The target was a DUF1934 domain-containing protein from Bacillales, possibly a single domain of the full protein. Its binding site was made of β-strands and adjoining loops, with a mix of aromatic, aliphatic and polar side chains.

Target sequence: MDSKTAGQTVQIRLHSSIQHPGQDKETHQIEALGRYVEKMGSSYLQYEEDQDGQKIQTTVKLGSDDALIMRSGAIKMRLPFSVGDDRQGEYRNNHVTFKLQVKTKVLRFIEEEMSGEFEVAYELYAEGSLLGTYELSITYSEGIK

The starting design was a 65-residue minibinder with three strands and two helices: MKDYKLLGVMQLGSTAIFAVEDKNGEIKIFFIKKEDIDEKFLKKLNEKDDKEFFLKILEEYLKKQ

Backbone model:
Amino acid sequence: MDSKTAGQTVQIRLHSSIQHPGQDKETHQIEALGRYVEKMGSSYLQYEEDQDGQKIQTTVKLGSDDALIMRSGAIKMRLPFSVGDDRQGEYRNNHVTFKLQVKTKVLRFIEEEMSGEFEVAYELYAEGSLLGTYELSITYSEGIK
Amino acid sequence: MKDYKLLGVMQLGSTAIFAVEDKNGEIKIFFIKKEDIDEKFLKKLNEKDDKEFFLKILEEYLKKQ
């Protein structure tokens, strides 16, 4: 049985950067246990975040040509990425779906046997107006330490 | 007070983001740090669509500008 098909526990190190117009740059560093899964020829990372006492499940479809971030739980968000090919994402709560244009600036994925690195830098637009500039870097490794 | 119609509200990171339409039909987007709003903001986004609650938060923000 391929352990990556059935899911594998990984140590995740995440660094993110958020810059909204008129706001100071916001950075976050997170270390957490998550899962790495291979499904239908694609690699995925899954981890949980806590925001304001609310749980958010995050799934990242890893890739260097395209990638996807999906969040569920306290918020629902879908952000597709492709450099040079703006994609439509969405943010959803209760009865409101908010359409987003995702402009991808950097997309990089390097995978090794027991570890990987993923980086995406992007801008989000709503109704033609810039919402902000975002960067996410993830490293993951199998095993403890 | 300006007449805004709330088109959408979300939270990204520590920032609440309000998209509104002004009386001229122009879209405006406001960015408010979560520390300057109700501590239950994210929960309210998930539980109900109470436009008056969110517009009041925006109104208080605009008074400080």

All structures and binding effects described here were computed, and none was measured. In each round, a script made several substitutions at once in the running best, which was at first the starting design.

Round 1 combined L12F, I32T and K48Y, which were predicted to be unfavorable for binding. In the binder's first strand, L12 had rested against target Y91, whereas I32 and K48 had made little or no contact. The variant could not be placed reliably on the target, so crowding by the larger phenylalanine was only a possible explanation.

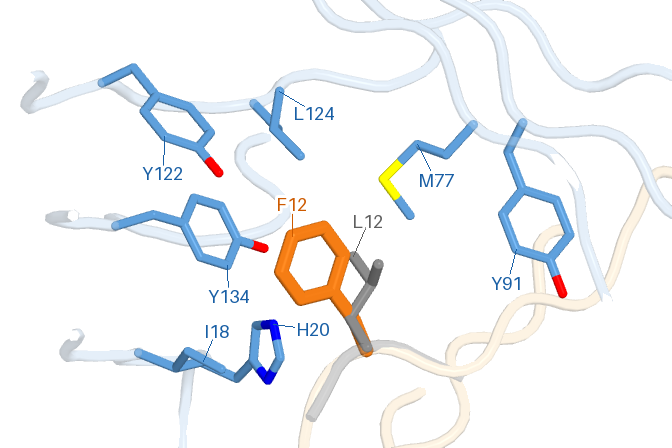
L12F near target M77, Y91 and L124, with the old side chain in gray, the new one in orange and target residues in blue. Only one of the repeated predictions is pictured each time, with dashes for its possible hydrogen bonds; some don't hold up in repeat predictions, and the text doesn't count them.

For the A19M, I27K and L42K variant in round 2, binding was expected to be far stronger than the running best's. Methionine in the second strand kept alanine's contact with target F98 and extended to A126, while lysine in the third added a salt bridge to target E127. Binder position 42 let go of target Q51, D52 and Q54, and binder I29 and N46 also lost contacts. Fuller hydrophobic packing and the new charge pair plausibly outweighed these losses. All three substitutions were carried forward.

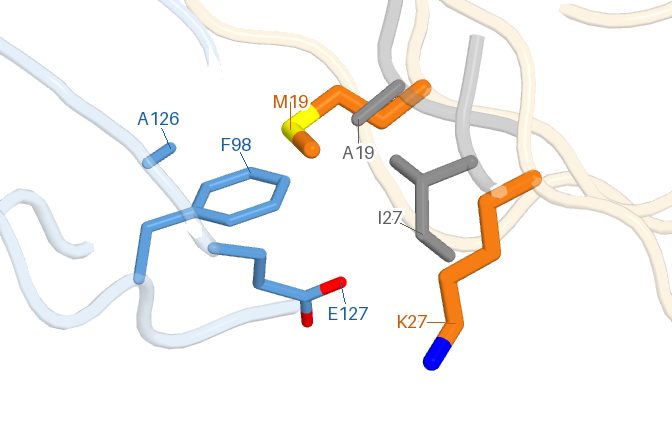
A19M and I27K with target F98, A126 and E127.

Introduced in round 3, S14R, I17V, K27L and F54L gave a predicted affinity that was roughly conserved. Binder R14 kept the backbone hydrogen bond to target E26, trading serine's side-chain bond for packing against E26 and H28. Valine drew back from target L131, binder L27 lost the salt bridge, and binder L54 met target H95. Gains and losses may have cancelled, and the running best stayed.

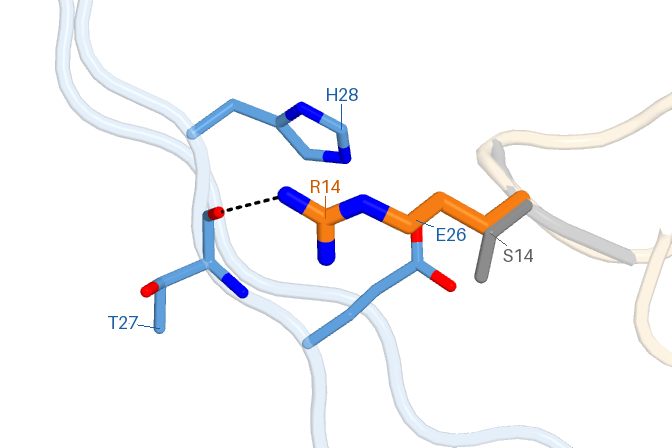
S14R beside target E26, T27 and H28.

In round 4, G13Y, M19V, I32N and K33T were modelled as unfavorable for binding. Tyrosine reached from a binder loop to target I18, H28 and Q51, but valine fell short of target A126, and the binder's hold on target Q23 loosened at positions 15, 31 and 33. The added ring apparently did not make up for these losses.

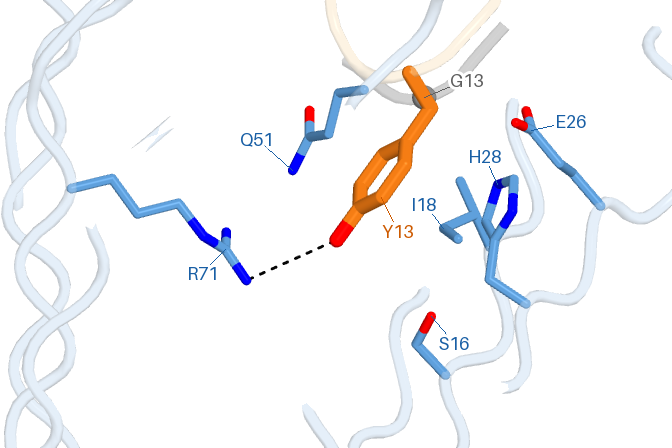
G13Y among target I18, H28 and Q51.

Round 5 brought Q11K, S14N, N24K and F54Y, with binding expected to be on par with the running best's. Binder position 11 bonded to target Y91 through its backbone, which lysine could do equally well, and asparagine reproduced serine's hydrogen bonds to target E26. The other two positions had no lasting contact before or after. The variant was not kept.

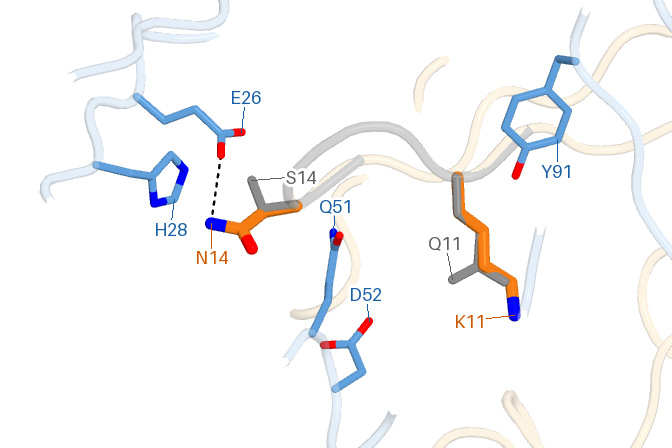
Q11K and S14N with target E26, D52 and Y91.

G8H, V9L and K33S, introduced in round 6, compromised the predicted affinity. Histidine leaned on target F98, leucine retained the backbone bond to target N93, and serine exchanged packing on target Q23 for a backbone bond. Binder T15 lost its own bond to that glutamine, but the contacts offered no clear explanation for the decline.

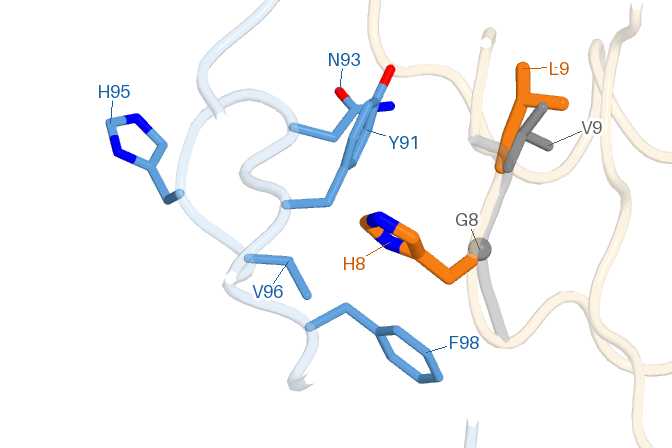
V9L and G8H near target N93, V96 and F98.

In round 7, L7K, K23E, K33R and E59Q were computed to be favorable for binding. Binder L7 had only grazed target V96 and F98, whereas lysine formed a salt bridge with target E127. Arginine preserved the packing on target Q23, and binder positions 23 and 59 stayed out of contact. Binder V9 and D49 also gained hydrogen bonds to target H95. The charge pair and the better-engaged loop were likely contributors, though neither was isolated. This variant became the running best, with all four substitutions.

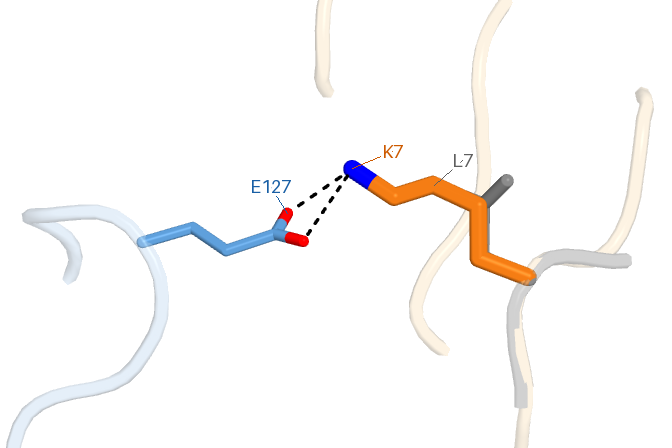
L7K with target E127.

For round 8's V9A, L12A, I17K and K51F variant, expected binding was far weaker than the running best's. The alanines gave up backbone bonds to target N93 and H95 and packing on target M77 and Y91. Lysine left target L131 to hydrogen-bond with H20 and Y134, and binder position 51 shifted from target H95 to V96. Since binder K7 and Q11 lost their bonds too, the first strand seemed to have come loose.

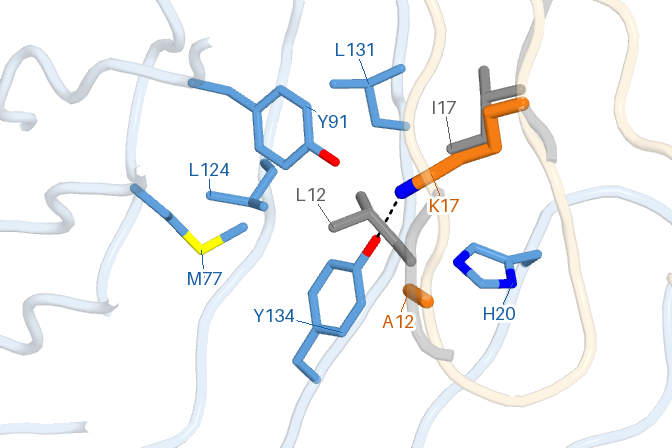
L12A and I17K among target H20, M77, Y91, L131 and Y134.

Round 9 introduced Q11F, I29T and D49Q, leaving the modelled affinity about the same. The backbone bond to target Y91 again survived a new side chain, while threonine only brushed target S129. Glutamine replaced aspartate's contacts across target N93, N94 and H95 with a backbone bond to H95, suggesting that the aspartate was dispensable. None of the substitutions was kept.

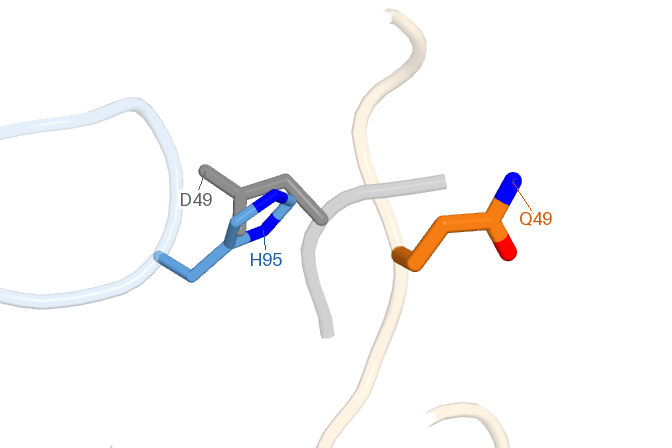
D49Q beside target H95, with the old binder laid onto the new pose.

M10F, Q11I and R33Q, in round 10, were predicted to be unfavorable for binding. Phenylalanine kept methionine's target partners, Y91, F98 and L131, and added L100 and A126. Isoleucine held the backbone bond to target Y91, and glutamine hydrogen-bonded to target Q23. However, binder K7 lost its salt bridge and binder V9 its backbone bonds. The rigid ring may have gained its packing by displacing the strand.

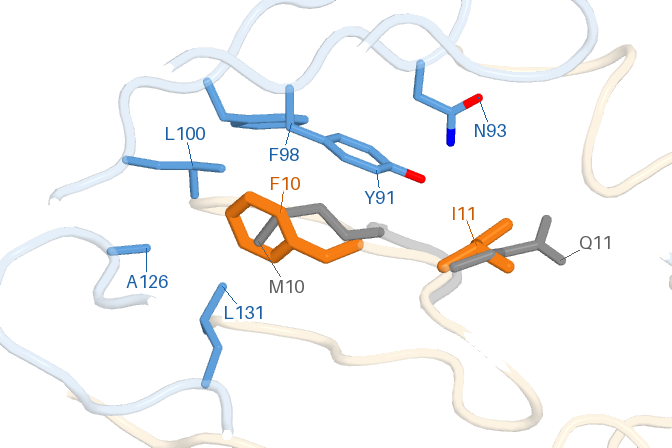
M10F and Q11I with target Y91, F98, L100 and L131.

With M10R, I29L, F31V and R33E in round 11, binding was expected to be far weaker than the running best's. No dependable bound arrangement emerged. Arginine put a charge where binder M10 had lain among hydrophobic side chains, and valine removed the ring that had covered target H20, P21 and L131. Either could have been damaging, as could the charge reversal beside target Q23.

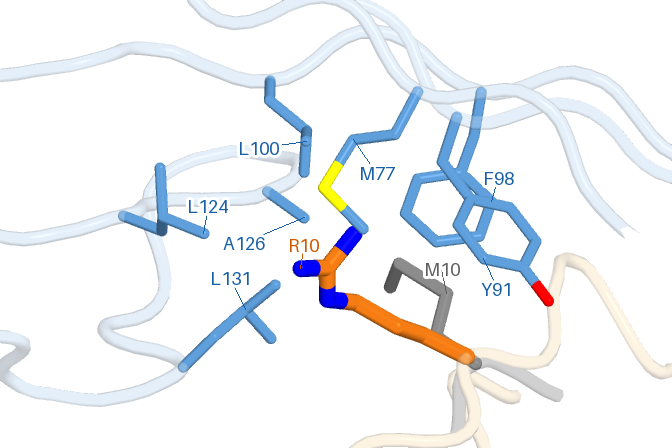
M10R among target Y91, F98, L124 and L131.

In round 12, I29V, F31L and D49K severely compromised the computed affinity. Valine still met target S129, but leucine retained only target H20 of the phenylalanine's partners, and lysine lost hold of target N93 to H95. Contacts along the binder's first strand also slipped. Positions 29 and 49 had tolerated other changes in round 9, which pointed toward the missing ring without excluding the reversed charge.

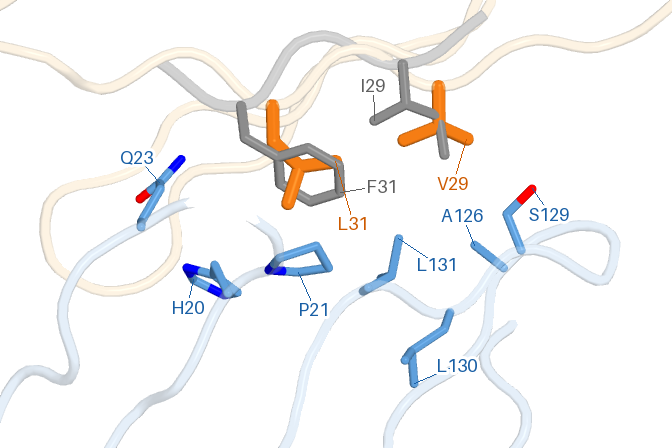
F31L and I29V near target H20, P21, S129 and L131.

Round 13's V9A, G13S and M19K were modelled as highly unfavorable for binding. Serine found hydrogen bonds to target E26, H28 and Q51, but its neighbor S14 lost a backbone bond. Lysine abandoned target F98 and A126 for E127, whose salt bridge with binder K7 disappeared. As in round 8, binder A9 lacked the bonds to target N93 and H95. New polar contacts seemed a poor exchange for packing and backbone bonding.

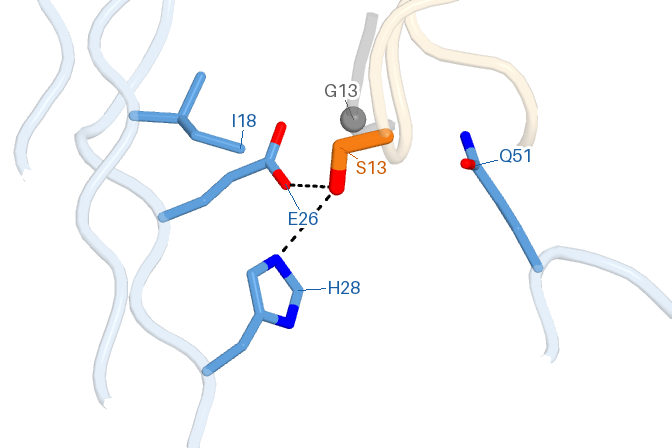
G13S with target I18, E26, H28 and Q51.

For the M10R, Q11R, K51Q and F54Y variant of round 14, predicted binding was much weaker than the running best's. The binder's placement was too uncertain to assign contacts. Its positions 11 and 54 had accepted lysine and tyrosine in round 5, so suspicion fell mainly on arginine at hydrophobic position 10, shared with round 11. Replacing binder K51, which had touched target H95, may have added to the cost.

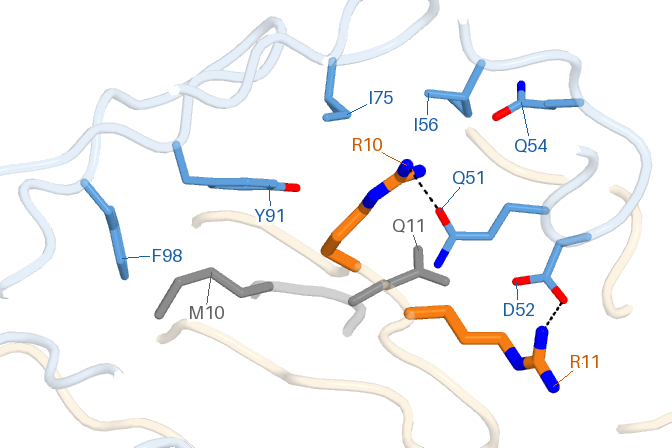
M10R and Q11R near target D52, Y91 and F98.

Introduced in round 15, I29L, F31I and R33S sharply reduced the predicted affinity. Leucine gained contact with target L131, but isoleucine lost both that residue and target H20 while keeping P21 and Q23. Serine scarcely reached target Q23, and binder K7, V9 and T15 each lost a polar link. A branched aliphatic side chain appeared unable to stand in for the broad ring.

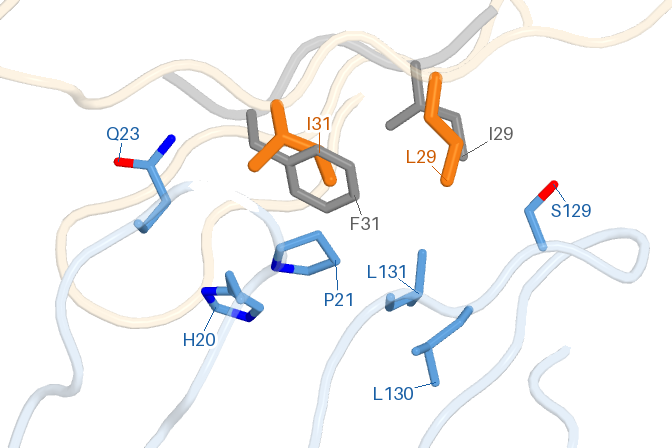
F31I and I29L with target H20, P21, Q23 and L131.

In round 16, S14V, T15K, F31R and N46Y were computed to be strongly unfavorable for binding. Valine lost serine's hydrogen bonds to target E26, while lysine formed a salt bridge there but gave up threonine's bond to target H20. Arginine stayed against target H20 and P21, yet both it and binder I17 lost target L131. Tyrosine's added contacts with target D52 and A74 apparently could not compensate.

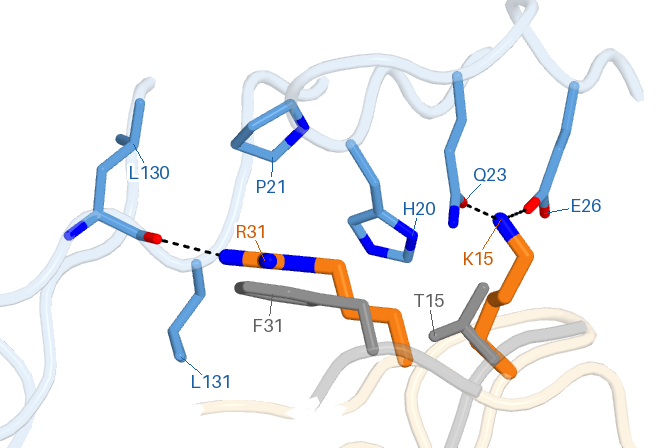
F31R and T15K among target H20, P21, E26 and L131.

With I17L, I32W, K34R and K51E in round 17, expected binding was far weaker than the running best's. Leucine kept target L131, arginine kept the salt bridge to target D52, and tryptophan found no stable partner. Glutamate lost target H95, and binder V9 and D49 also shed contacts in that region. These modest changes did not readily account for so large a drop.

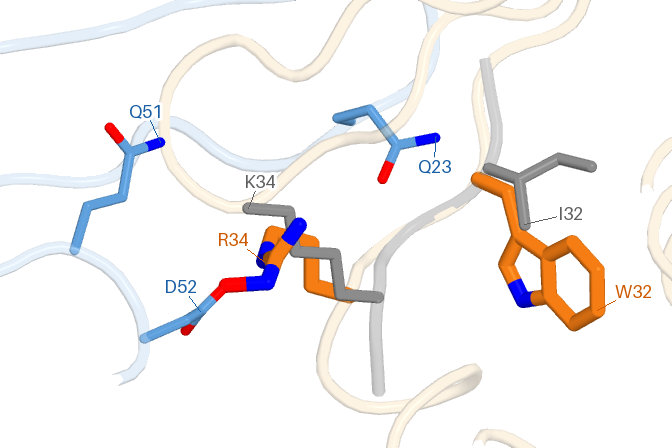
K34R and I32W with target Q23, Q51 and D52.

Round 18 introduced G13L, R33A, K34N and F54Y, and the modelled affinity was greatly compromised. Leucine packed against target I18, but adjacent binder S14 lost its backbone bond to target E26. Alanine hardly reached target Q23, asparagine reduced the salt bridge with target D52 to a hydrogen bond, and tyrosine left target H95. Several small losses may have added up.

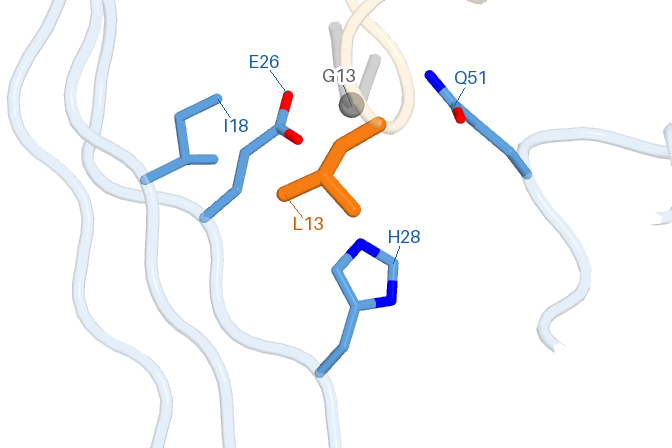
G13L near target I18, E26, H28 and Q51.

The best design overall was that of round 7, carrying L7K, A19M, K23E, I27K, K33R, L42K and E59Q. Its interface was modelled with confidence, and its predicted binding was far stronger than the starting design's.

Final sequence: MKDYKLKGVMQLGSTAIFMVEDENGEKKIFFIRKEDIDEKFKKKLNEKDDKEFFLKILQEYLKKQ

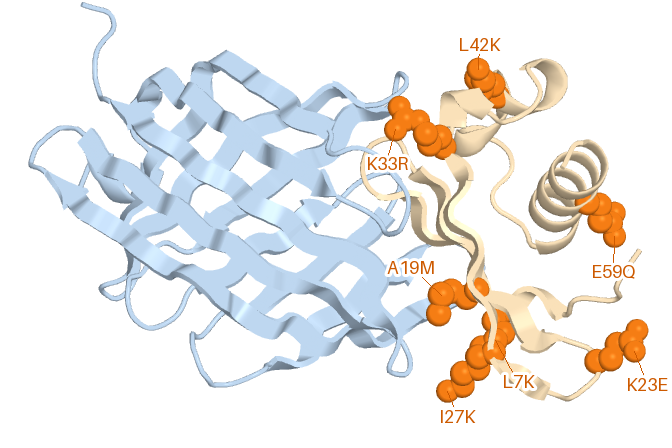
The final complex, with the target in pale blue, the binder in pale orange and side chains that differ from the start as orange spheres.

The predictions favored a binder that presented a hydrophobic sheet to this target. Binder M10, L12, I17 and M19 together covered target M77, Y91, F98, A126 and L131, with flexible methionines apparently well suited to positions 10 and 19. Binder F31 spanned target H20, P21 and L131, and every variant lacking that ring fared far worse. Around this center, the favored design had backbone hydrogen bonds from binder positions 9, 11 and 14, threonine at 15 facing target H20 and Q23, and lysines at 7 and 27 near target E127 and at 34 near target D52. A long basic side chain at binder position 33 rested on target Q23. Binder positions 11 and 14 accepted several side chains when their backbone bonds survived.

Because substitutions always came in groups, these preferences were inferences. On that footing, the predictions argued against charges at binder positions 10, 17 and 19, resizing L12, and replacing V9, G13 or F31. They also disfavored extra side-chain contacts that came at the expense of the first strand's backbone bonds.